# Tuning a nanobody against SufE, one side chain at a time

The target is the cysteine desulfuration protein SufE, from Gammaproteobacteria: MTVIDQLVEDFELLSDWDERFNYIMELGEKLPAMPEAEKTEQTLVRGCTSKSWVRGWFTDGRFDFTADSEAIIGRGMLSLARNIYVGKTAREMLEIDLLDFANRTGLMAHLTPTRQKGLHALIMLLRRLASEQLAREEK

The starting binder is a nanobody (VHH): DVQLVESGGGLVQPGGSLRLSCAASESIVSEYTMAWYRQGPGEQRELVAVIFSDGKTNYADSVKGRFTISRDNAKNMVYLLMSNLRPEDTAVYYCNRLFYEPWGQGTQVTVSS

The predicted pose of the binder on its target:
């Protein structure tokens, strides 16, 4: 059983969508503050209608990032992504597919098309950071 | 920074009961959705019970009707009352904020037939 399989099973224990969205909002409230100095054109996430920012880096091959979003669902997903990806290697991040999680749980399907595009952009940005790091590690 | 200490495990016969306790090092029990997980021999860790910040609870089908999660916000404690225990409930039990790391040491529950 993969990490994503386990996360899907755990998320589905939350029995209705009101509980699921309330929990996502709770996660968003716990997202660590992103320093205002880091909210720049360079950290702005392309493809998000609501402004969102991500600044990611690897230290000794282990991922960390700061992030924020003007959309509560975006903050919630970024907080979930922190709980899952911080401390992981680039390869481990690529093995943990948050898009698969969002699709299998029905989270993506419960969003408007605009919010789907934004959430997709956030997830794919994190995946790209891992891919670029893995490429750097291969020299 | 947040430390979670599970206790109350032990050896119990089938049909017996145990109450597990979870002490948090900080006042987090009222602010977070709290959960009990378990990991049986050679198995993946699984979520068994959840208590939301508003007090609502959810349970895995395998324990529904037998386990009760509760909390004491003033004492910063979470509990799992387990009744009608079965051998398949044998596991290390962990308490945590839902979907957070790191994990405590857990407490061993052994249901011996």
């Amino acid at each position: 059983m993969t990490v994503i399989d386990q996360l899907v099973e755990d998320f589905e224990l939350l029995s209705d969508w009101d509980e699921r969205f309330n929990y996502i909002m709770e996660l968003g409230e716990k997202l660590p503050a992103m320093p205002e100095a880091e909210k720049t054109e360079q950290t702005l996430v392309r493809g998000c209608t609501s402004k969102s920012w991500v600044r990611g880096w690897f230290t000794d091959g282990r991922f960390d990032f700061t992030a924020d979003s003007e959309a509560i669902i975006g903050r919630g997903m970024l907080s979930l992504a922190r709980n899952i990806y911080v401390g992981k290697t680039a390869r481990e991040m690529l093995e943990i597919d948050l898009l698969d999680f969002a699709n299998r749980t029905g989270l993506m399907a419960h969003l408007t098309p605009t919010r789907q595009k934004g959430l997709h952009a956030l997830i794919m940005l994190l995946r790209r950071l891992a891919s670029e790091q893995l490429a750097r590690e291969e020299k | 920074d947040v430390q979670l200490v599970e206790s109350g495990g032990g050896l119990v016969q089938p049909g017996g009961s145990l109450r597990l306790s979870c002490a948090a090092s900080e006042s987090i029990v009222s602010e977070y959705t709290m959960a009990w997980y378990r990991q049986g021999p050679g198995e993946q860790r699984e979520l068994v019970a959840v208590i939301f910040s508003d007090g609502k609870t959810n349970y895995a089908d395998s324990v529904k009707g037998r386990f009760t999660i509760s909390r004491d916000n003033a004492k910063n404690m979470v509990y799992l009352l387990m009744s009608n225990l079965r051998p398949e409930d044998t596991a290390v039990y962990y308490c945590n904020r839902l979907f957070y790391e790191p994990w405590g040491q857990g407490t061993q529950v052994t249901v011996s037939s």

The site on SufE is mostly helical. It offers hydrophobic side chains, including L7, F11, L13, L14, Y23, L27 and L80, alongside polar and charged ones such as D10, E19, E26, E29, K30 and N83. The nanobody meets it with all three binding loops, or CDRs, and part of its framework. CDR1 lies against SufE's Y23, E26 and K30, CDR2 covers L13, L14 and E19, and CDR3 spreads over much of the hydrophobic surface. Numbering is sequential along each chain.

Every structure and effect described here is computed rather than measured. Each mutant makes one change to the baseline, the best design so far, and is compared with it.

## CDR1 against SufE's Y23 and E26

In our computational screen, T33K is predicted to weaken binding sharply. The nanobody's T33 rests on SufE's Y23 and hydrogen bonds to E26 through both its backbone and its side chain. Lysine could in principle pair with that glutamate, but the mutant has no reliable modelled pose. A long, flexible chain may be a poor substitute for a short one that holds a hydroxyl in place.

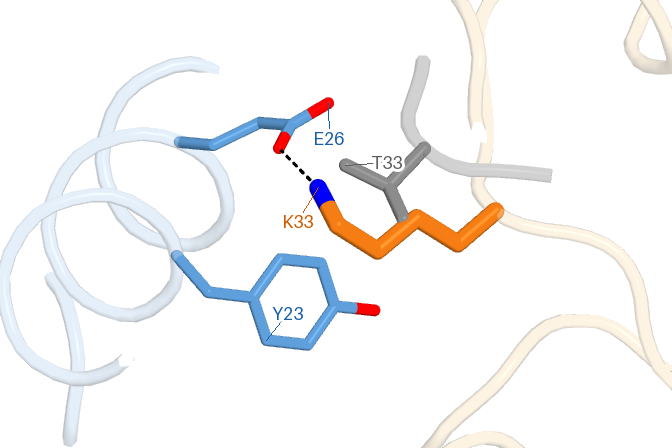
T33K beside SufE's Y23 and E26, with the old side chain in gray, the new one in orange and target residues in blue. Here and below, any dashes link polar atoms that lie close in one sampled model; some don't hold up in repeat predictions, and the text doesn't count them.

Here T33I greatly lowers predicted binding. Isoleucine branches near the backbone as threonine does, but it is larger and has no hydroxyl to offer SufE's E26. Its placement is uncertain, so the lost hydrogen bond and extra bulk are only plausible causes.

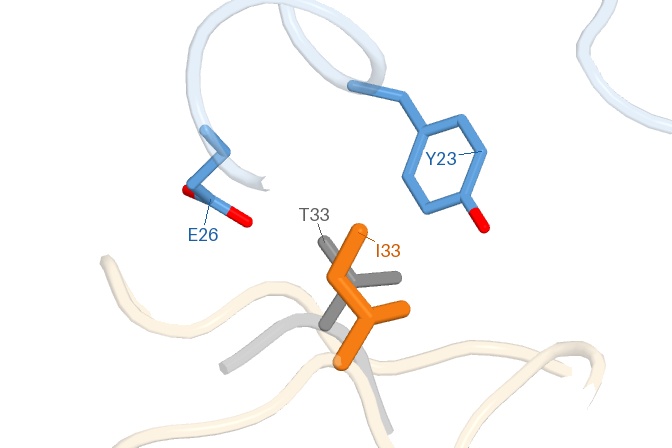
T33I with SufE's Y23 and E26.

Following T33R, SufE is expected to be bound far less well than by the baseline. As with lysine, a positive charge near the target's E26 yields no trustworthy pose. The position seems to have little room for anything bigger than threonine, and T33 stays.

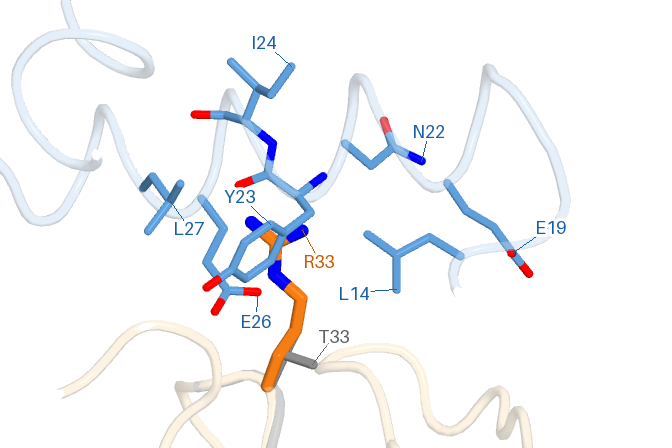
T33R laid onto the earlier design's pose, among SufE residues including N22, Y23, E26 and L27.

## Aromatic contacts in CDR2 and CDR3

Our screen predicts that F52W weakens binding. The nanobody's F52 lies against SufE's L14 and E19. Tryptophan keeps the aromatic character but adds a second ring, which may be more than this spot can hold. That remains an inference, because the new contacts cannot be assigned with confidence.

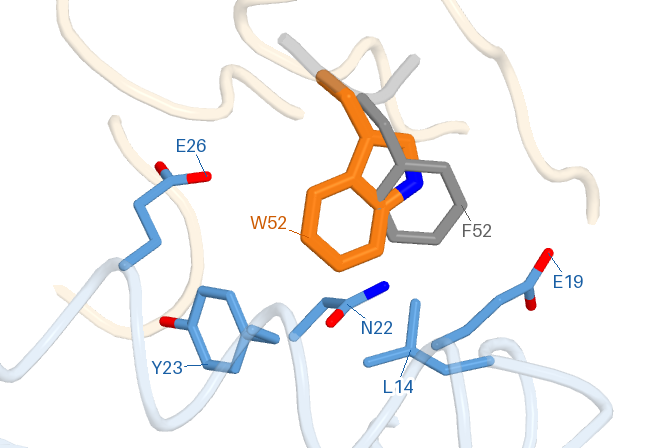
F52W near SufE's L14, E19, N22, Y23 and E26.

Here Y100R lowers computed binding by a wide margin. In CDR3, Y100 lays its ring against SufE's L27 and N83, while the arginine mutant has no dependable pose. Trading a broad ring for a flexible, charged chain probably gives the target's leucine a much poorer partner.

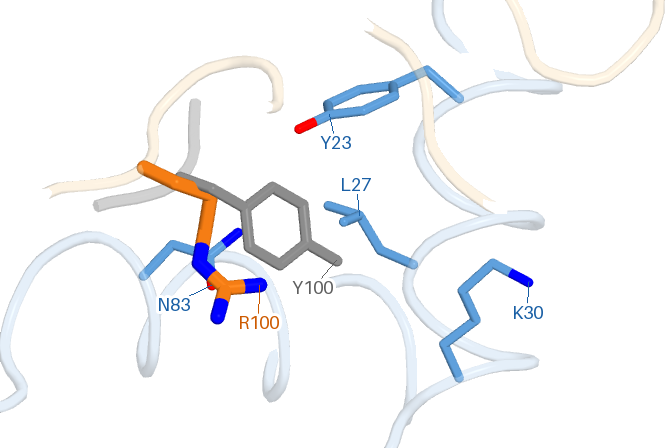
Y100R with SufE's Y23, L27, K30 and N83.

## CDR1 beside SufE's K30

Following E31P, the nanobody is expected to bind less well than the baseline. Its E31 only grazes SufE's E26 and K30, whereas proline makes a backbone hydrogen bond to K30. That added bond does not explain a loss, but proline's ring restricts the backbone and may strain the loop.

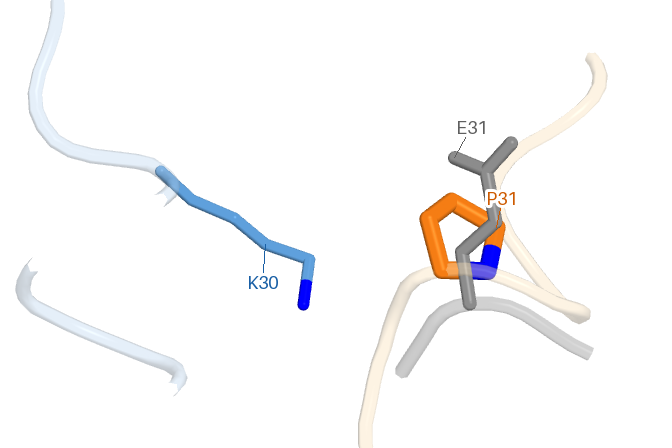
E31P next to SufE's K30.

In the screen, E31G is predicted to strengthen binding. Glycine also gains a backbone hydrogen bond to SufE's K30, so the bond alone cannot separate it from proline. Its flexibility may let the loop make that contact comfortably, and it also removes a negative charge near the target's E26. E31G joins the baseline.

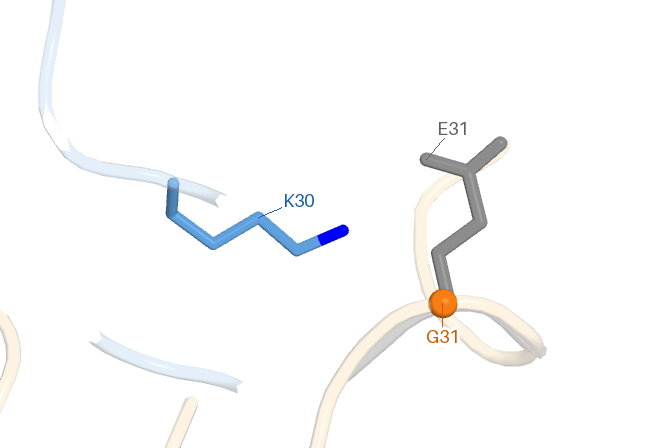
E31G next to SufE's K30.

## Around SufE's L27 and K30

Here Y100F lowers modelled binding. Phenylalanine still rests on SufE's L27 and N83, but the neighbouring binder residue, F99, loses the backbone hydrogen bond it makes to N83 in the current baseline. Only a hydroxyl has been removed, which suggests that this group helps position CDR3. Y100 stays.

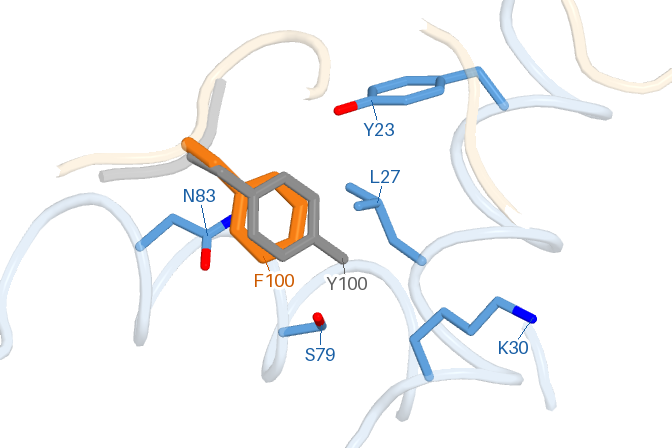
Y100F among SufE's Y23, L27, K30, S79 and N83.

With G31H, SufE is expected to be held much more weakly than by the baseline. The backbone hydrogen bond to the target's K30 survives, so the contacts do not account for the drop. The result fits the idea that this loop benefits from glycine's small size or backbone freedom.

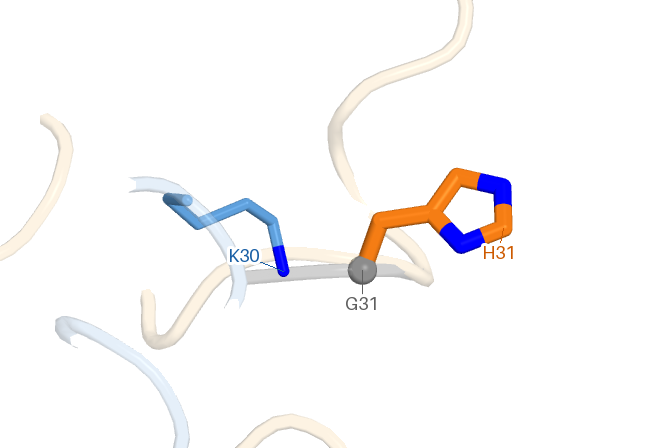
G31H next to SufE's K30.

## The edge of CDR2

Computationally, Y59F is predicted to leave binding about unchanged. The nanobody's Y59 only brushes SufE's L13, and phenylalanine does likewise. The hydroxyl appears to contribute little at this rim of the interface, and the baseline keeps its tyrosine.

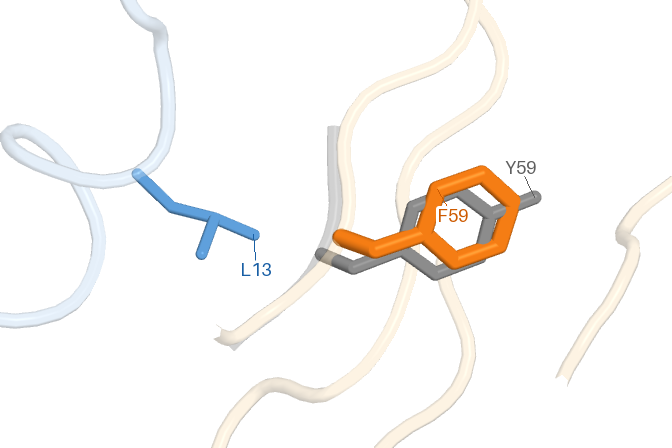
Y59F beside SufE's L13.

## CDR3 in the hydrophobic pocket

Here F99I reduces predicted binding. The nanobody's F99 nestles among SufE's L7, D10, F11, Y23 and L80, while its backbone hydrogen bonds to N83. Isoleucine keeps the bond but loses the packing. Being hydrophobic is apparently not enough, as the shorter, branched side chain seems unable to reach the pocket's walls.

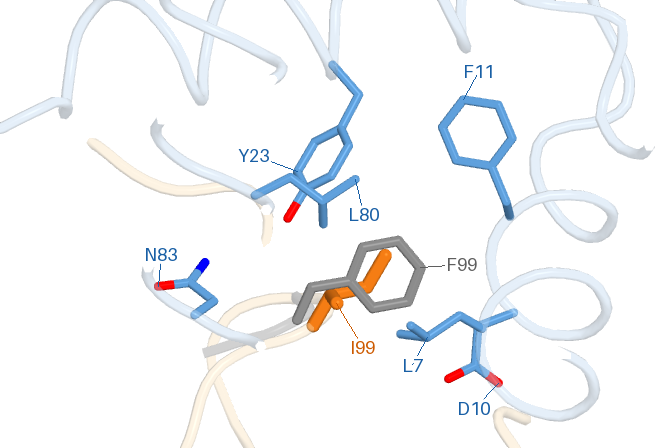
F99I among SufE's L7, D10, F11, Y23, L80 and N83.

Following F99Y, binding is expected to fall far below the baseline's. Tyrosine still contacts SufE's L7, D10, Y23 and L80, and it adds hydrogen bonds to the backbone of L7 and F11. However, the packing against F11 and the backbone bond to N83 are gone. Burying a hydroxyl means stripping away its water and finding it room, costs that the new bonds probably fail to repay.

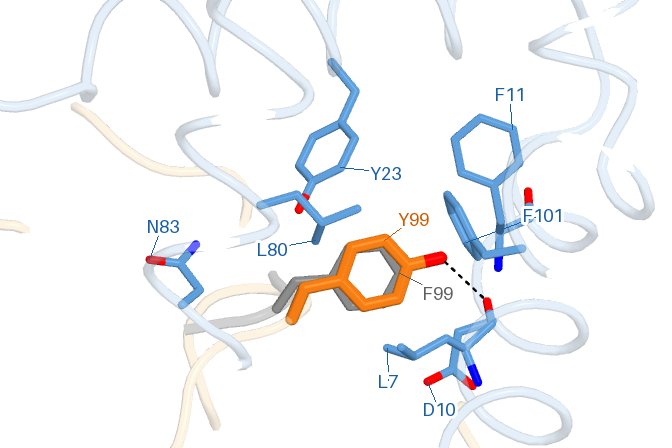
F99Y among SufE's L7, D10, F11, Y23, L80, N83 and F101.

## CDR2 along SufE's glutamates

Our screen predicts that S53R strengthens binding. The nanobody's S53 hardly reaches SufE's E26, while arginine lies against it and forms salt bridges with E26 and E29. It also comes close to the like charge of the target's K30, and the framework residue Q44 loses its hydrogen bond to the backbone of SufE's M1. The added packing, the charge pairing or both seem to outweigh those costs. S53R is carried forward with E31G.

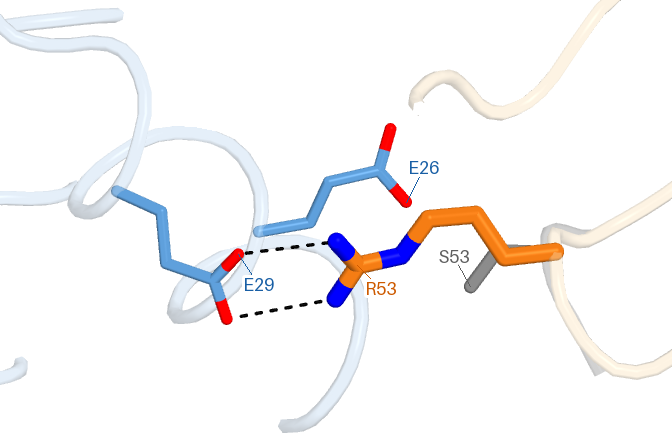
S53R with SufE's E26 and E29.

Here F52L raises predicted binding substantially. Leucine touches the same SufE residues as phenylalanine, L14 and E19. Elsewhere, the nanobody's Q44 regains its bond to the target's M1, while its R45 loses a backbone hydrogen bond to the target's Q6. This exchange does not readily explain so large a gain. Since tryptophan does worse here and leucine better, a smaller hydrophobic side chain may let the surfaces settle together more easily. F52L enters the baseline.

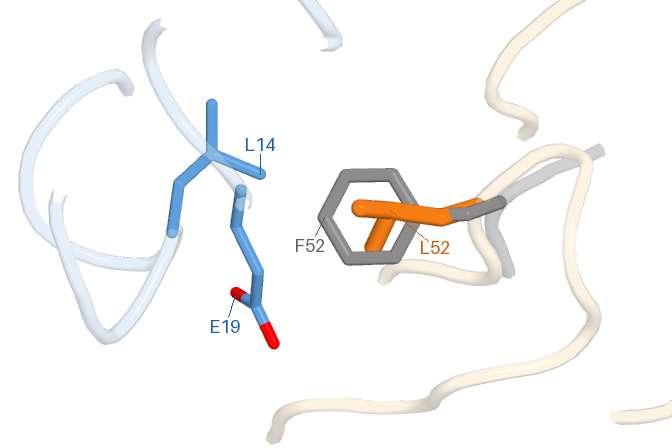
F52L with SufE's L14 and E19.

## The pocket around position 99

After F99M, SufE is expected to be bound about as well as by the baseline. Methionine preserves the packing against the target's L7, D10, F11, Y23 and L80 and the backbone bond to N83, and it also reaches SufE's F101. The pocket therefore seems to need nonpolar reach more than an aromatic ring. With no clear gain, the baseline keeps F99.

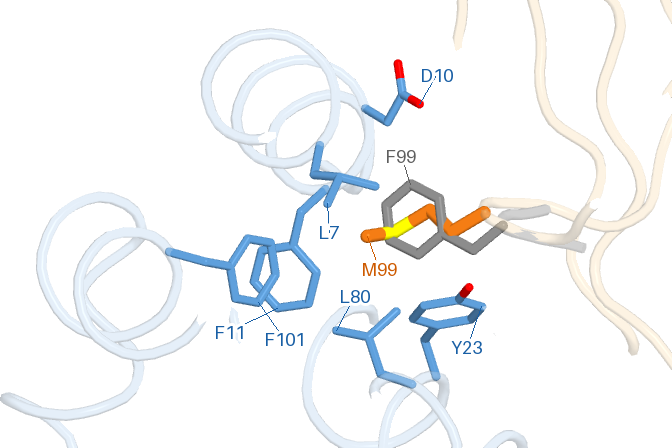
F99M among SufE's L7, D10, F11, Y23, L80 and F101.

## Side chains meeting SufE's E26

In our screen, R53V is predicted to leave binding essentially unchanged. Valine still leans on SufE's E26. It gives up the salt bridges to E26 and E29, but also removes the positive charge near the target's K30. This argues against crediting arginine's earlier gain to salt bridges alone: at least with L52 present, simple contact with E26 may do as much. R53 stays.

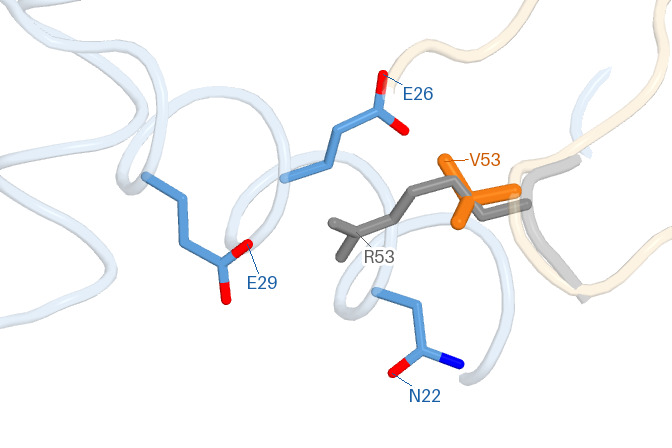
R53V with SufE's N22, E26 and E29.

Here T33S lowers computed binding. Serine retains the contact with SufE's Y23 and the backbone and side-chain hydrogen bonds to E26. The losses appear in CDR2, where the nanobody's V50 comes away from the target's L13, and its L52 from the target's L14. Threonine's methyl group may help brace the neighbouring loop, so a hydroxyl alone seems insufficient. T33 is kept.

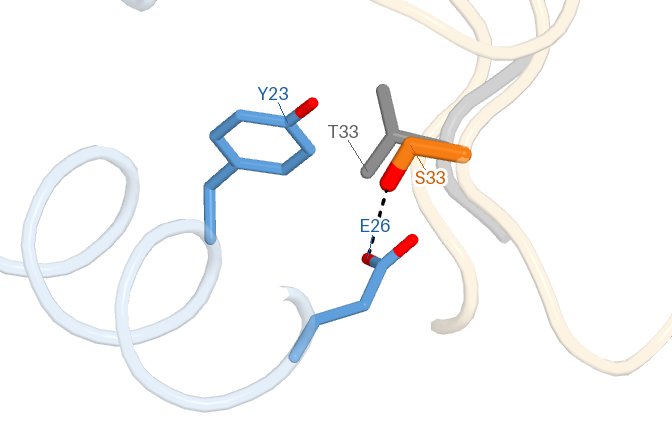
T33S with SufE's Y23 and E26.

## The rim near SufE's L13

Following Y59F, now made in the baseline carrying L52 and R53, SufE is expected to be bound about as well as before. Either ring makes only glancing contact with the target's L13, which probably explains the indifference. The change is not adopted.

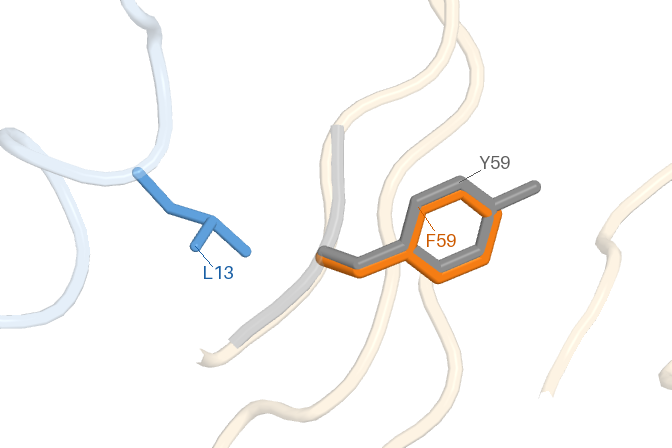
Y59F with SufE's L13.

## What SufE wants from a binder

The best design overall is E31G/F52L/S53R, which is predicted to bind far better than the starting nanobody and has a confidently modelled interface.

Its sequence is: DVQLVESGGGLVQPGGSLRLSCAASESIVSGYTMAWYRQGPGEQRELVAVILRDGKTNYADSVKGRFTISRDNAKNMVYLLMSNLRPEDTAVYYCNRLFYEPWGQGTQVTVSS

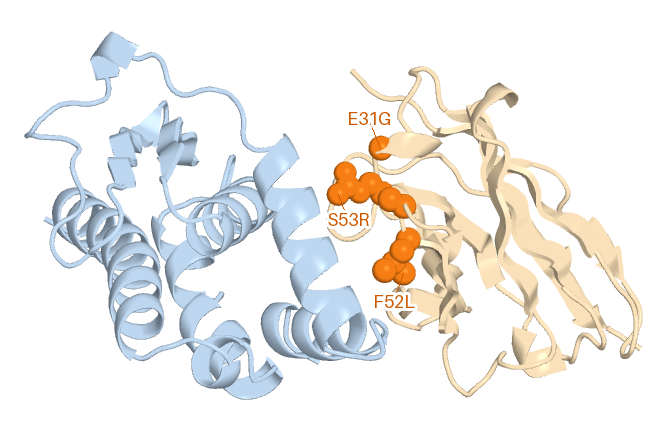
The whole final complex, with SufE in pale blue, the nanobody in pale orange and the side chains changed by E31G/F52L/S53R as orange spheres.

The predictions favor a binder anchored by positions 33, 99 and 100. At 33 they favor threonine, which is compact enough to sit on SufE's Y23 and has a hydroxyl for E26. At 99 they favor a nonpolar side chain with enough reach to fill the target's pocket around L7, F11, Y23 and L80, either phenylalanine or methionine. At 100 they favor tyrosine, hydroxyl included, against SufE's L27 and N83.

The predicted gains come from the binder positions around those anchors. Glycine suits 31, beside the target's K30, and leucine suits 52 better than either aromatic tried. Position 53 benefits from a side chain that rests against SufE's E26, with arginine and valine faring alike, while 59 accepts tyrosine or phenylalanine.

The same predictions argue against proline or histidine at 31, larger residues or serine at 33, tryptophan at 52, a short branched chain or a buried hydroxyl at 99, and arginine or phenylalanine at 100. Across this site, they favor a side chain of fitting size and shape more consistently than an extra charge or hydrogen bond.